The target is a bacterial DUF3806 domain-containing protein.

Target sequence: MSTALDDVVSTAKRAVTTFHERSNNGLDFSEESLSIVEEMLAEASDYVGEMPQSQVSGLVQLLGCYILEVARATYGGEYAWIDDTRGPVLVVGEPETHIAISTWDKVRGRLSGDTADNIPFFYQGFAEMARKRPPGQRTLFV

Starting minibinder sequence: GWLPFREPVPWRRKDGRVETFRVSVLVAFPDADLSDGERREAEEDAYRQALEAAAFAEEYLRRQ

Here is the predicted structure of the unmutated complex.
């Protein structure tokens, strides 16, 4: 039986191997690498209408988990599972705060062509709050 | 419960192009039984938390 942590970590590592050529080996779990994720999603969005749903779901899970692991590697925290569509959430700062991020729907939106779902912008809102950990804050970035 | 907040953030690049980004958060709302006054205060606090999230995101854009 695998845990949510094991599942997210293994999926994020699979994203790195799956996309090593397309990313020019740039998926190194750094926050800076998220601009590469954005570029890959922008390019893929031109072809998403020709992709089978299983391929779309796979891409969402691979890159969604990768973003979550970038966050966890940087800020710590614990994973919780939501459901098969929205995937896991990372929660940091407990018990003093609850700063959380869910990424699968955001990746799905960006892959669909919605540039307002910009990955670095989305991530940075969470990251700034995760660094500051304002007491009493209970916010989920979606 | 959770209160949703979604706000577009337009950004004009130095080259004149406009990009629009989305702040989208859910802010927790206390689960205890609340009076009408306590509920309004909790909603106002949730809105302030959402505005803080938007401000952090806007600060990021200024650094770009």
């Amino acid at each position: 039986m695998s845990t949510a942590l094991d599942d997210v970590v293994s999926t994020a590592k699979r994203a790195v191997t799956t996309f090593h050529e397309r990313s020019n080996n740039g998926l190194d779990f750094s926050e800076e690498s998220l601009s590469i994720v954005e570029e890959m999603l922008a390019e893929a969005s031109d072809y998403v209408g020709e992709m089978p749903q299983s391929q779309v779901s796979g891409l969402v899970q691979l890159l969604g988990c990768y973003i979550l692991e970038v966050a966890r590697a940087t800020y710590g925290g614990e994973y919780a599972w939501i459901d098969d569509t929205r995937g896991p959430v990372l929660v940091v700062g407990e018990p003093e705060t609850h700063i959380a991020i869910s990424t699968w729907d955001k990746v799905r939106g960006r892959l669909s062509g919605d540039t307002a779902d910009n990955i670095p912008f989305f991530y940075q809102g969470f990251a700034e709050m995760a660094r500051k950990r304002p007491p009493g804050q209970r916010t989920l970035f979606v | 419960g959770w209160l949703p907040f979604r706000e577009p953030v337009p950004w004009r690049r130095k080259d004149g192009r406009v990009e629009t980004f989305r702040v989208s958060v859910l802010v927790a709302f206390p689960d205890a039984d609340l009076s009408d006054g306590e509920r309004r205060e909790a909603e106002e606090d949730a809105y302030r938390q959402a505005l803080e999230a938007a401000a952090f995101a806007e600060e990021y854009l200024r650094r770009q």

All structures and outcomes here are computed rather than measured, and experiments might show otherwise.

## Variant 1: Positions 27 and 53

Binder Val27 goes to Tyr and Ala53 to Phe. The valine, on the second strand, grazes target Arg138 and Thr139, while the alanine, on the helix, rests against target Phe141.

Predicted affinity decreases sharply, and the starting sequence remains the working design. The variant cannot be placed reliably on the target. Aromatic rings may be too large for these sites, though either substitution could be responsible.

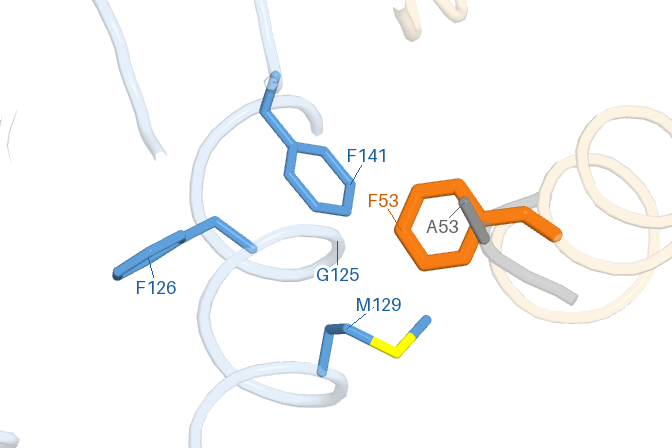
Binder Ala53 to Phe, with the old side chain in gray, the new one in orange, and target Gly125, Phe126, Met129 and Phe141 in blue. In every panel, a dashed line is a polar contact in that particular model; the discussion ignores those that don't recur across predictions.

## Variant 2: Positions 28 and 61

Ala28 to Gln is paired with Leu61 to Glu. On the binder's second strand, Ala28 lies against target Arg138 and pairs with its backbone; on the helix, Leu61 touches target Phe121.

The modelled interaction gets weaker. Gln28 keeps the alanine's contacts and adds a hydrogen bond to Arg138, but Glu61 loses hold of the target. The likelier cost is at position 61, where a carboxylate is a poor partner for an aromatic face.

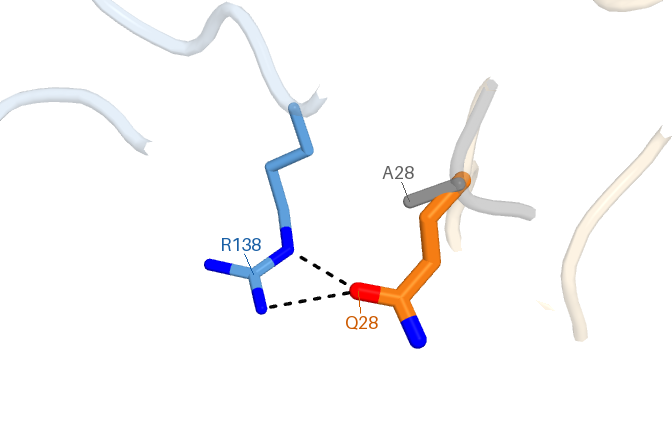
Binder Ala28 to Gln beside target Arg138.

## Variant 3: Positions 23 and 57

Binder Val23 becomes Ala and Ala57 becomes Ser. Both original residues contact target Phe121, one from the second strand and one from the helix.

The calculation disfavors the pair. Both replacements still reach Phe121, so the difference may lie in the quality of the packing: alanine offers less nonpolar surface than valine, and serine brings a hydroxyl into hydrophobic surroundings.

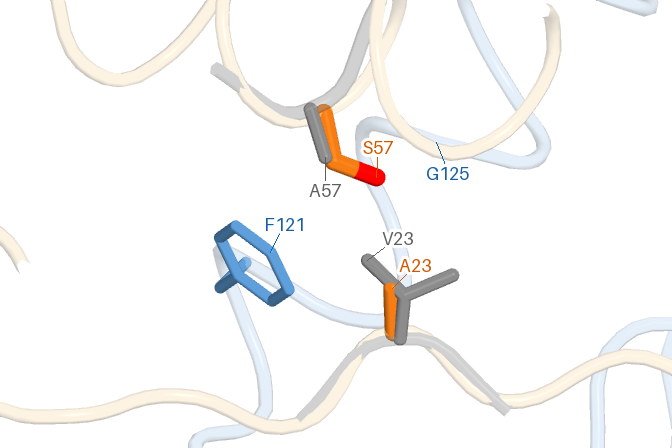
Binder Ala57 to Ser and Val23 to Ala, with target Phe121 and Gly125.

## Variant 4: Position 20

The only substitution is Thr20 to Leu, on the binder's second strand, where threonine brushes target Thr115 and Ala116.

The predicted effect is strongly negative. Leucine makes the same marginal contacts, which leaves the loss unexplained. One possibility is that the β-branched threonine supports the strand better.

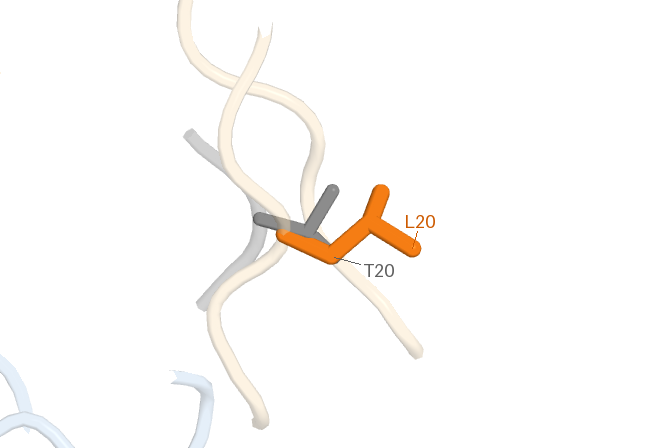
Binder Thr20 to Leu, with no target residue near enough to draw.

## Variant 5: Positions 2, 20 and 22

This variant combines Trp2 to Asp, Thr20 to Tyr and Arg22 to Ile. Binder Trp2, on the first strand, skims target His98, Arg138 and Leu140, and Thr20 skims target Thr115 and Ala116. Arg22 forms salt bridges with target Asp114 and Asp117, despite the target's Lys106 nearby, and both touches Ala116 and pairs with its backbone.

The variant comes out far behind in the prediction, with no dependable bound arrangement. Losing the salt bridges is a plausible cause, but position 20 is sensitive by itself, so the blame cannot be assigned to Ile22 alone.

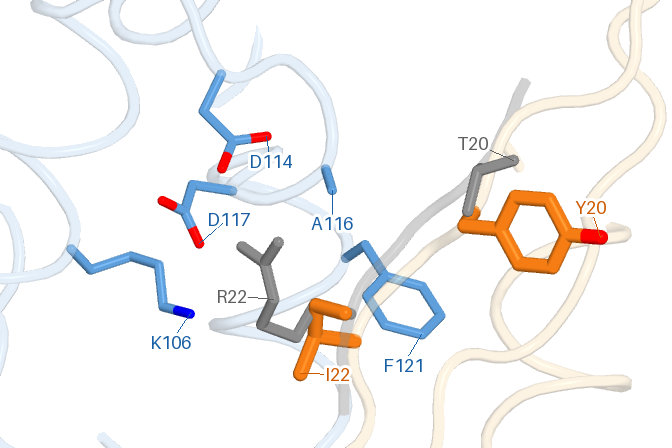
Binder Arg22 to Ile and Thr20 to Tyr, overlaid on the working design's pose, with target Lys106, Asp114, Ala116, Asp117 and Phe121.

## Variant 6: Position 26

Binder Leu26 changes to Arg. This second-strand leucine hydrogen-bonds through its backbone to target Leu140 and nestles against Leu140 and Val142.

The modelled interaction gets much weaker, and the binder's position becomes uncertain. Arginine could in principle make the same backbone bond, so the trouble probably lies in setting a long, charged side chain against two aliphatic ones.

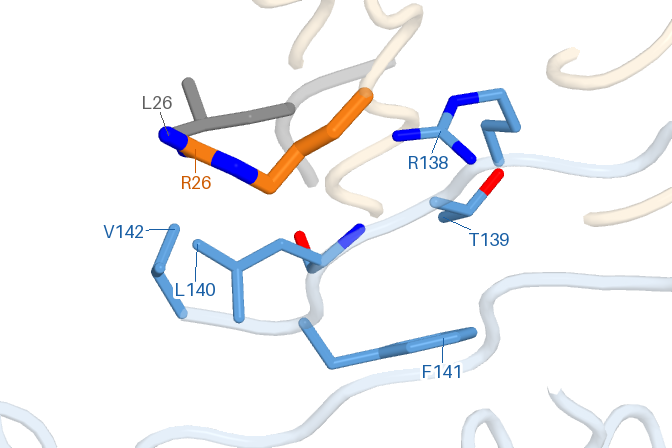
Binder Leu26 to Arg, overlaid on the working design's pose, along target Arg138 through Val142.

## Variant 7: Positions 24, 56 and 63

The binder takes Ser24 to Asp, Phe56 to Asp and Arg63 to Gln. Strand residue Ser24 touches and hydrogen-bonds to target Val142. On the helix, Phe56 lies across target Glu128, Met129 and Lys132, and Arg63 forms a salt bridge with Glu128.

Predicted affinity decreases. Asp24 gains a salt bridge to target Lys106 and Asp56 one to Lys132, but they also approach the target's negative Asp117 and Glu128, respectively. Gln63 has no lasting contact, binder Leu26 parts from Val142, and binder Gln49 loses its hydrogen bond to target Arg138. The new ion pairs apparently cannot repay the repulsion and lost contacts.

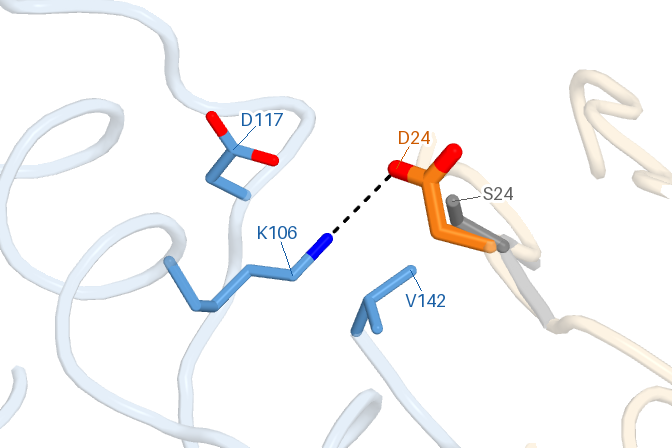
Binder Ser24 to Asp among target Lys106, Asp117 and Val142.

## Variant 8: Positions 29 and 57

Phe29 to Ile accompanies Ala57 to Gly. Binder Phe29, on the second strand, has no consistent target contact, whereas Ala57 meets target Phe121.

This pair is favored by the calculation, and both substitutions enter the working design. Ile29 also stays clear of the target, Gly57 only grazes target Phe121 and Gly125, and binder Val9 loses contact with Phe121. These contacts do not explain the gain, which might come from how the binder's helix and strands fit together.

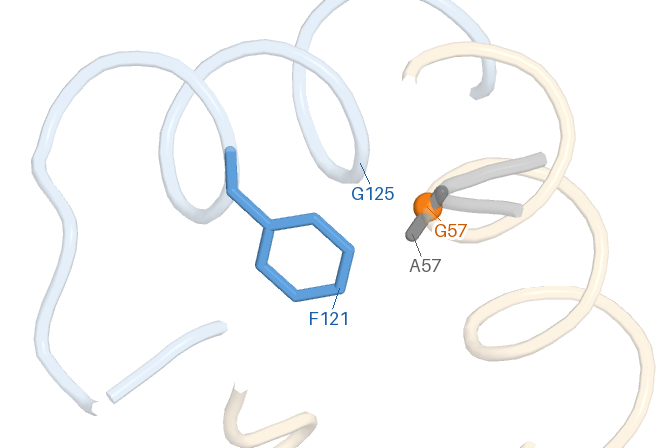
Binder Ala57 to Gly opposite target Phe121 and Gly125.

## Variant 9: Positions 26 and 59

Binder Leu26 is shortened to Val and Glu59 to Asp. The leucine contacts target Leu140 and Val142, and the helix glutamate sits near the like charge of target Glu128.

The predicted effect is large and negative, and no well-defined complex emerges. Valine may be too short to cover the surface that leucine reaches. Asp59 could contribute, but the arginine result also points to position 26 as demanding.

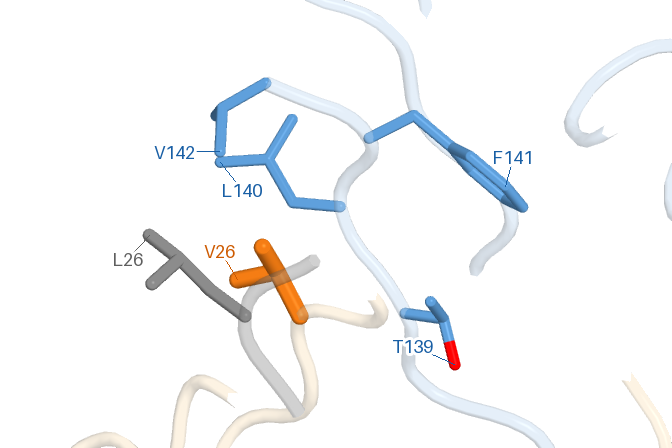
Binder Leu26 to Val, superposed on the working design's pose, with target Thr139 through Val142.

## Variant 10: Position 25

Val25 to Asp alters a residue of the binder's second strand that sits against target Thr139 and Phe141.

Predicted affinity falls steeply, and the calculation finds no trustworthy placement for the binder. A carboxylate here would probably have to shed water beside an aromatic ring without a compensating charge. Aspartate is also a poor strand former.

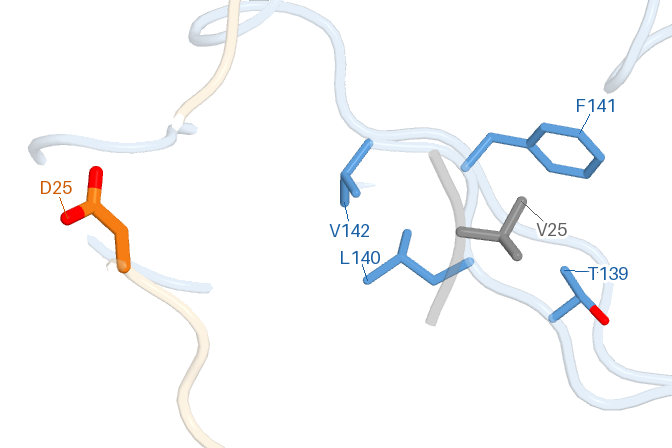
Binder Val25 to Asp, superposed on the working design's pose, with target Thr139 through Val142.

## Variant 11: Position 7

On the binder's first strand, Glu7 changes to Phe. The glutamate has no persistent contact with the target.

The modelled interaction gets stronger, and Phe7 is carried forward. It does not engage the target either, but binder Val9 regains target Phe121 and binder Val25 now also reaches target Leu140. The benefit seems indirect, perhaps from a better-ordered sheet that positions the contacting residues.

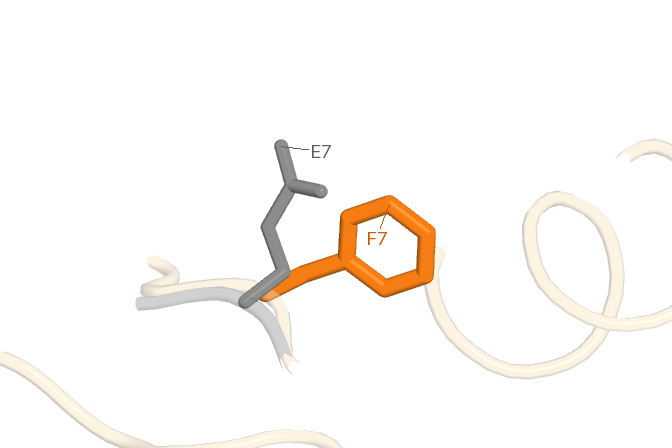
Binder Glu7 to Phe, with no target residue within drawing range.

## Variant 12: Positions 24 and 58

Binder Ser24 goes to Phe and Glu58 to Val. Ser24 touches target Val142 and pairs with its backbone, while Glu58, on the helix, has no regular target partner.

Predicted affinity is essentially unchanged, and neither substitution is kept. Phe24 preserves both contacts with Val142, and Val58 stays out of the interface. Unless the two effects cancel, position 24 tolerates a ring, perhaps because its backbone does most of the work.

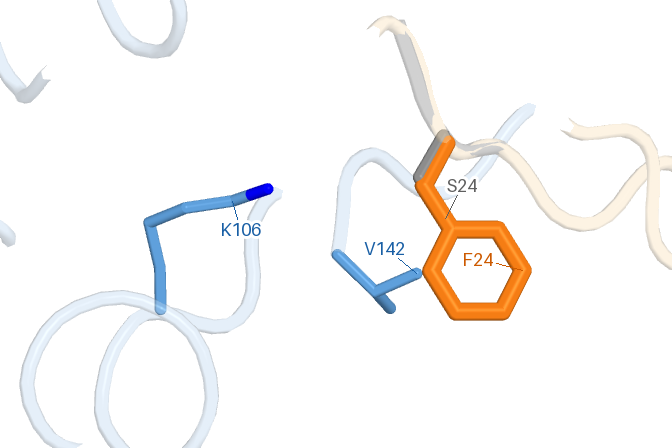
Binder Ser24 to Phe near target Lys106 and Val142.

## Variant 13: Positions 23, 24 and 25

Three neighbors on the binder's second strand grow: Val23 to Ile, Ser24 to Phe and Val25 to Leu. On the target, Val23 contacts Phe121, Ser24 contacts Val142, and Val25 contacts Thr139, Leu140 and Phe141.

The calculation strongly disfavors the combination. Most contacts survive, but Leu25 misses Leu140 and binder Leu26 loses Val142. Since Phe24 appears tolerated in the preceding variant, the likelier problem is added bulk at positions 23 and 25, which share a face of the strand and may disturb its seating.

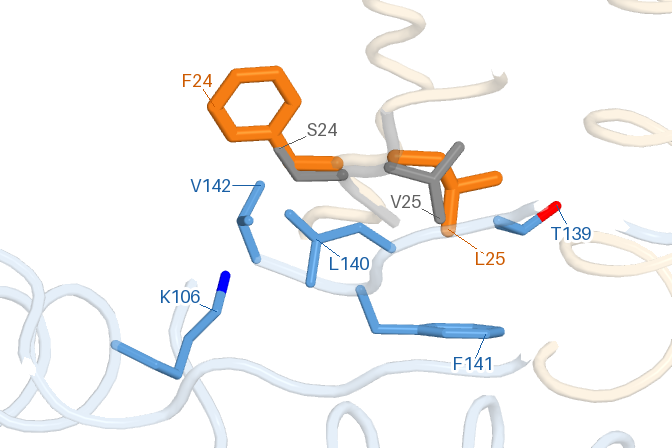
Binder Val25 to Leu and Ser24 to Phe, with target Lys106 and Thr139 through Val142.

## Variant 14: Positions 27 and 63

Val27 to Leu is combined with Arg63 to Tyr. Binder Val27 lightly touches target Arg138 and Thr139, and Arg63 forms an ion pair with target Glu128.

This variant comes out behind in the prediction. Leu27 settles against Thr139, but Tyr63 offers nothing in place of the salt bridge. Binder Gln49 exchanges one hydrogen bond to target Gln137 for another and loses its bond to the Arg138 backbone, while binder Val25 leaves target Leu140. Either the missing charge or these rearrangements could account for the decline.

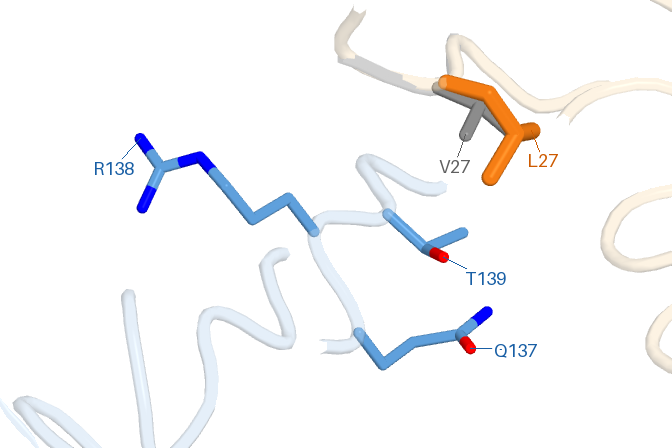
Binder Val27 to Leu beside target Gln137, Arg138 and Thr139.

## Variant 15: Positions 21, 24 and 57

The substitutions are Phe21 to Ile, Ser24 to Phe and Gly57 to Phe. Binder Phe21, on the second strand, leans on target Asn118 and Phe121. Ser24 pairs with target Val142, and Gly57 just reaches Phe121.

The modelled interaction gets far weaker, leaving no reliable geometry to inspect. Removing the ring at position 21 may strip packing from Phe121, and adding one at 57 may crowd the helix against the target. The two effects cannot be separated here.

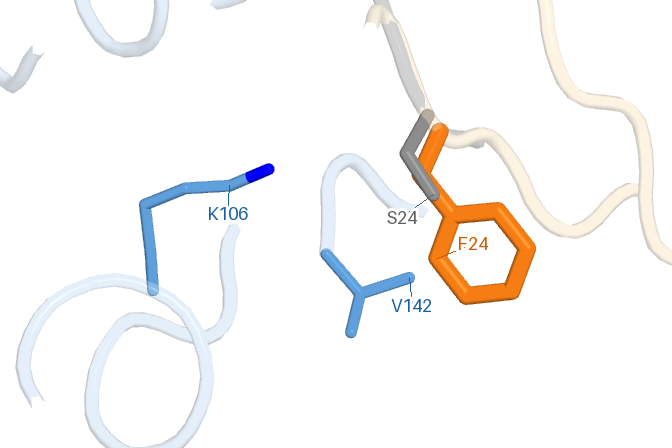
Binder Ser24 to Phe, shown with target Lys106 and Val142.

## Variant 16: Positions 53 and 57

On the binder's helix, Ala53 becomes Gly and Gly57 becomes Glu. The alanine rests on target Phe141, and the glycine makes slight contact with target Phe121.

The predicted effect is negative. Gly53 only skims target Gly125, Met129 and Phe141, whereas Glu57 presses against Phe121, Gly125 and Phe141. Binder Phe56 gains Gly125, and binder Val25 loses target Leu140. The glutamate's contacts probably carry the cost of burying a charge among aromatic rings, and glycine at 53 gives up a packing methyl group.

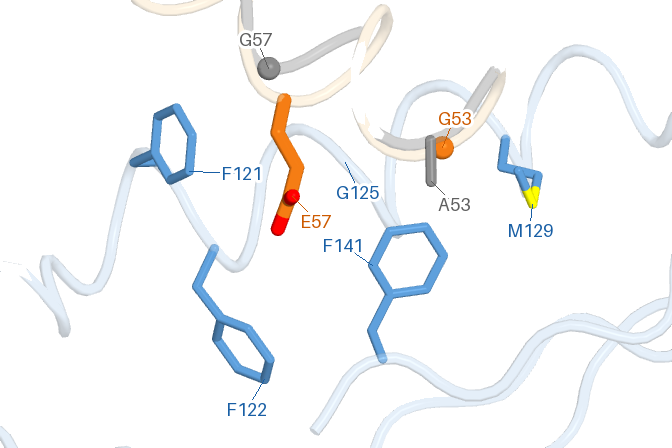
Binder Gly57 to Glu and Ala53 to Gly, with target Phe121, Phe122, Gly125, Met129 and Phe141.

## Variant 17: Positions 28, 52 and 54

Binder Ala28 changes to Gln, Glu52 to Leu and Ala54 to Lys. Ala28 touches target Arg138 and pairs with its backbone. On the helix, Glu52 contacts target Met129, and Ala54 has no stable target contact.

Predicted affinity increases, and all three substitutions join the working design. Gln28 adds a hydrogen bond to Arg138, Leu52 spans target Met129 and Pro134, and Lys54 remains outside the interface. Leucine plausibly suits this nonpolar patch better than glutamate. Gln28 may help too, although the same bond does not rescue variant 2, and no substitution here is tested alone.

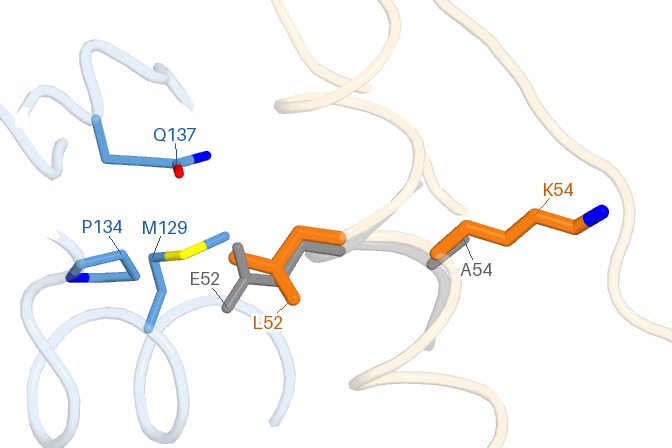
Binder Glu52 to Leu and Ala54 to Lys, with target Met129, Pro134 and Gln137.

## The resulting design

Variant 17 is the best of the series and comes out far ahead of the start in the prediction, with a confidently modelled interface. It carries Glu7 to Phe, Ala28 to Gln, Phe29 to Ile, Glu52 to Leu, Ala54 to Lys and Ala57 to Gly.

Final sequence: GWLPFRFPVPWRRKDGRVETFRVSVLVQIPDADLSDGERREAEEDAYRQALLAKAFGEEYLRRQ

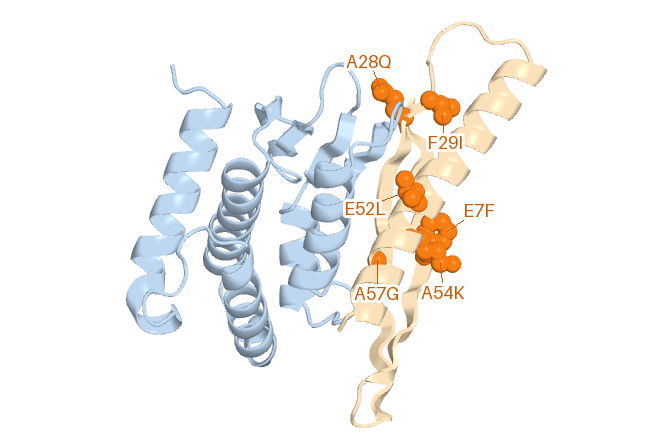
The final complex, with the target in pale blue, the binder in pale orange and the side chains that differ from the start as orange spheres.

## What this target asks of a binder

The predictions favor a binder strand whose backbone pairs, at positions 24, 26 and 28, with target Val142, Leu140 and Arg138. Its best-supported side chains are a compact, nonpolar Val25 and an aliphatic Leu26, since a charge at either is enough to lower predicted affinity greatly. Position 24 appears to accept serine or phenylalanine, and glutamine at 28 offers an extra hydrogen bond. Earlier in the strand, Arg22 complements target Asp114 and Asp117, and threonine is much preferred to leucine at 20.

The favored designs also cover the target's nonpolar surface. Binder Val9, Phe21, Val23, Tyr60 and Leu61 surround target Phe121, while binder Leu52 and Phe56 cover target Met129. Helix positions 53 and 57 stay small, and binder Gln49 hydrogen-bonds to target Gln137 through Thr139. Phe7 helps without a steady contact of its own.

The calculations argue against charges on these nonpolar surfaces and against trading packing for salt bridges beside like charges. With less certainty, because those substitutions come in combinations, they also disfavor added bulk at binder positions 23, 25, 27, 53 and 57.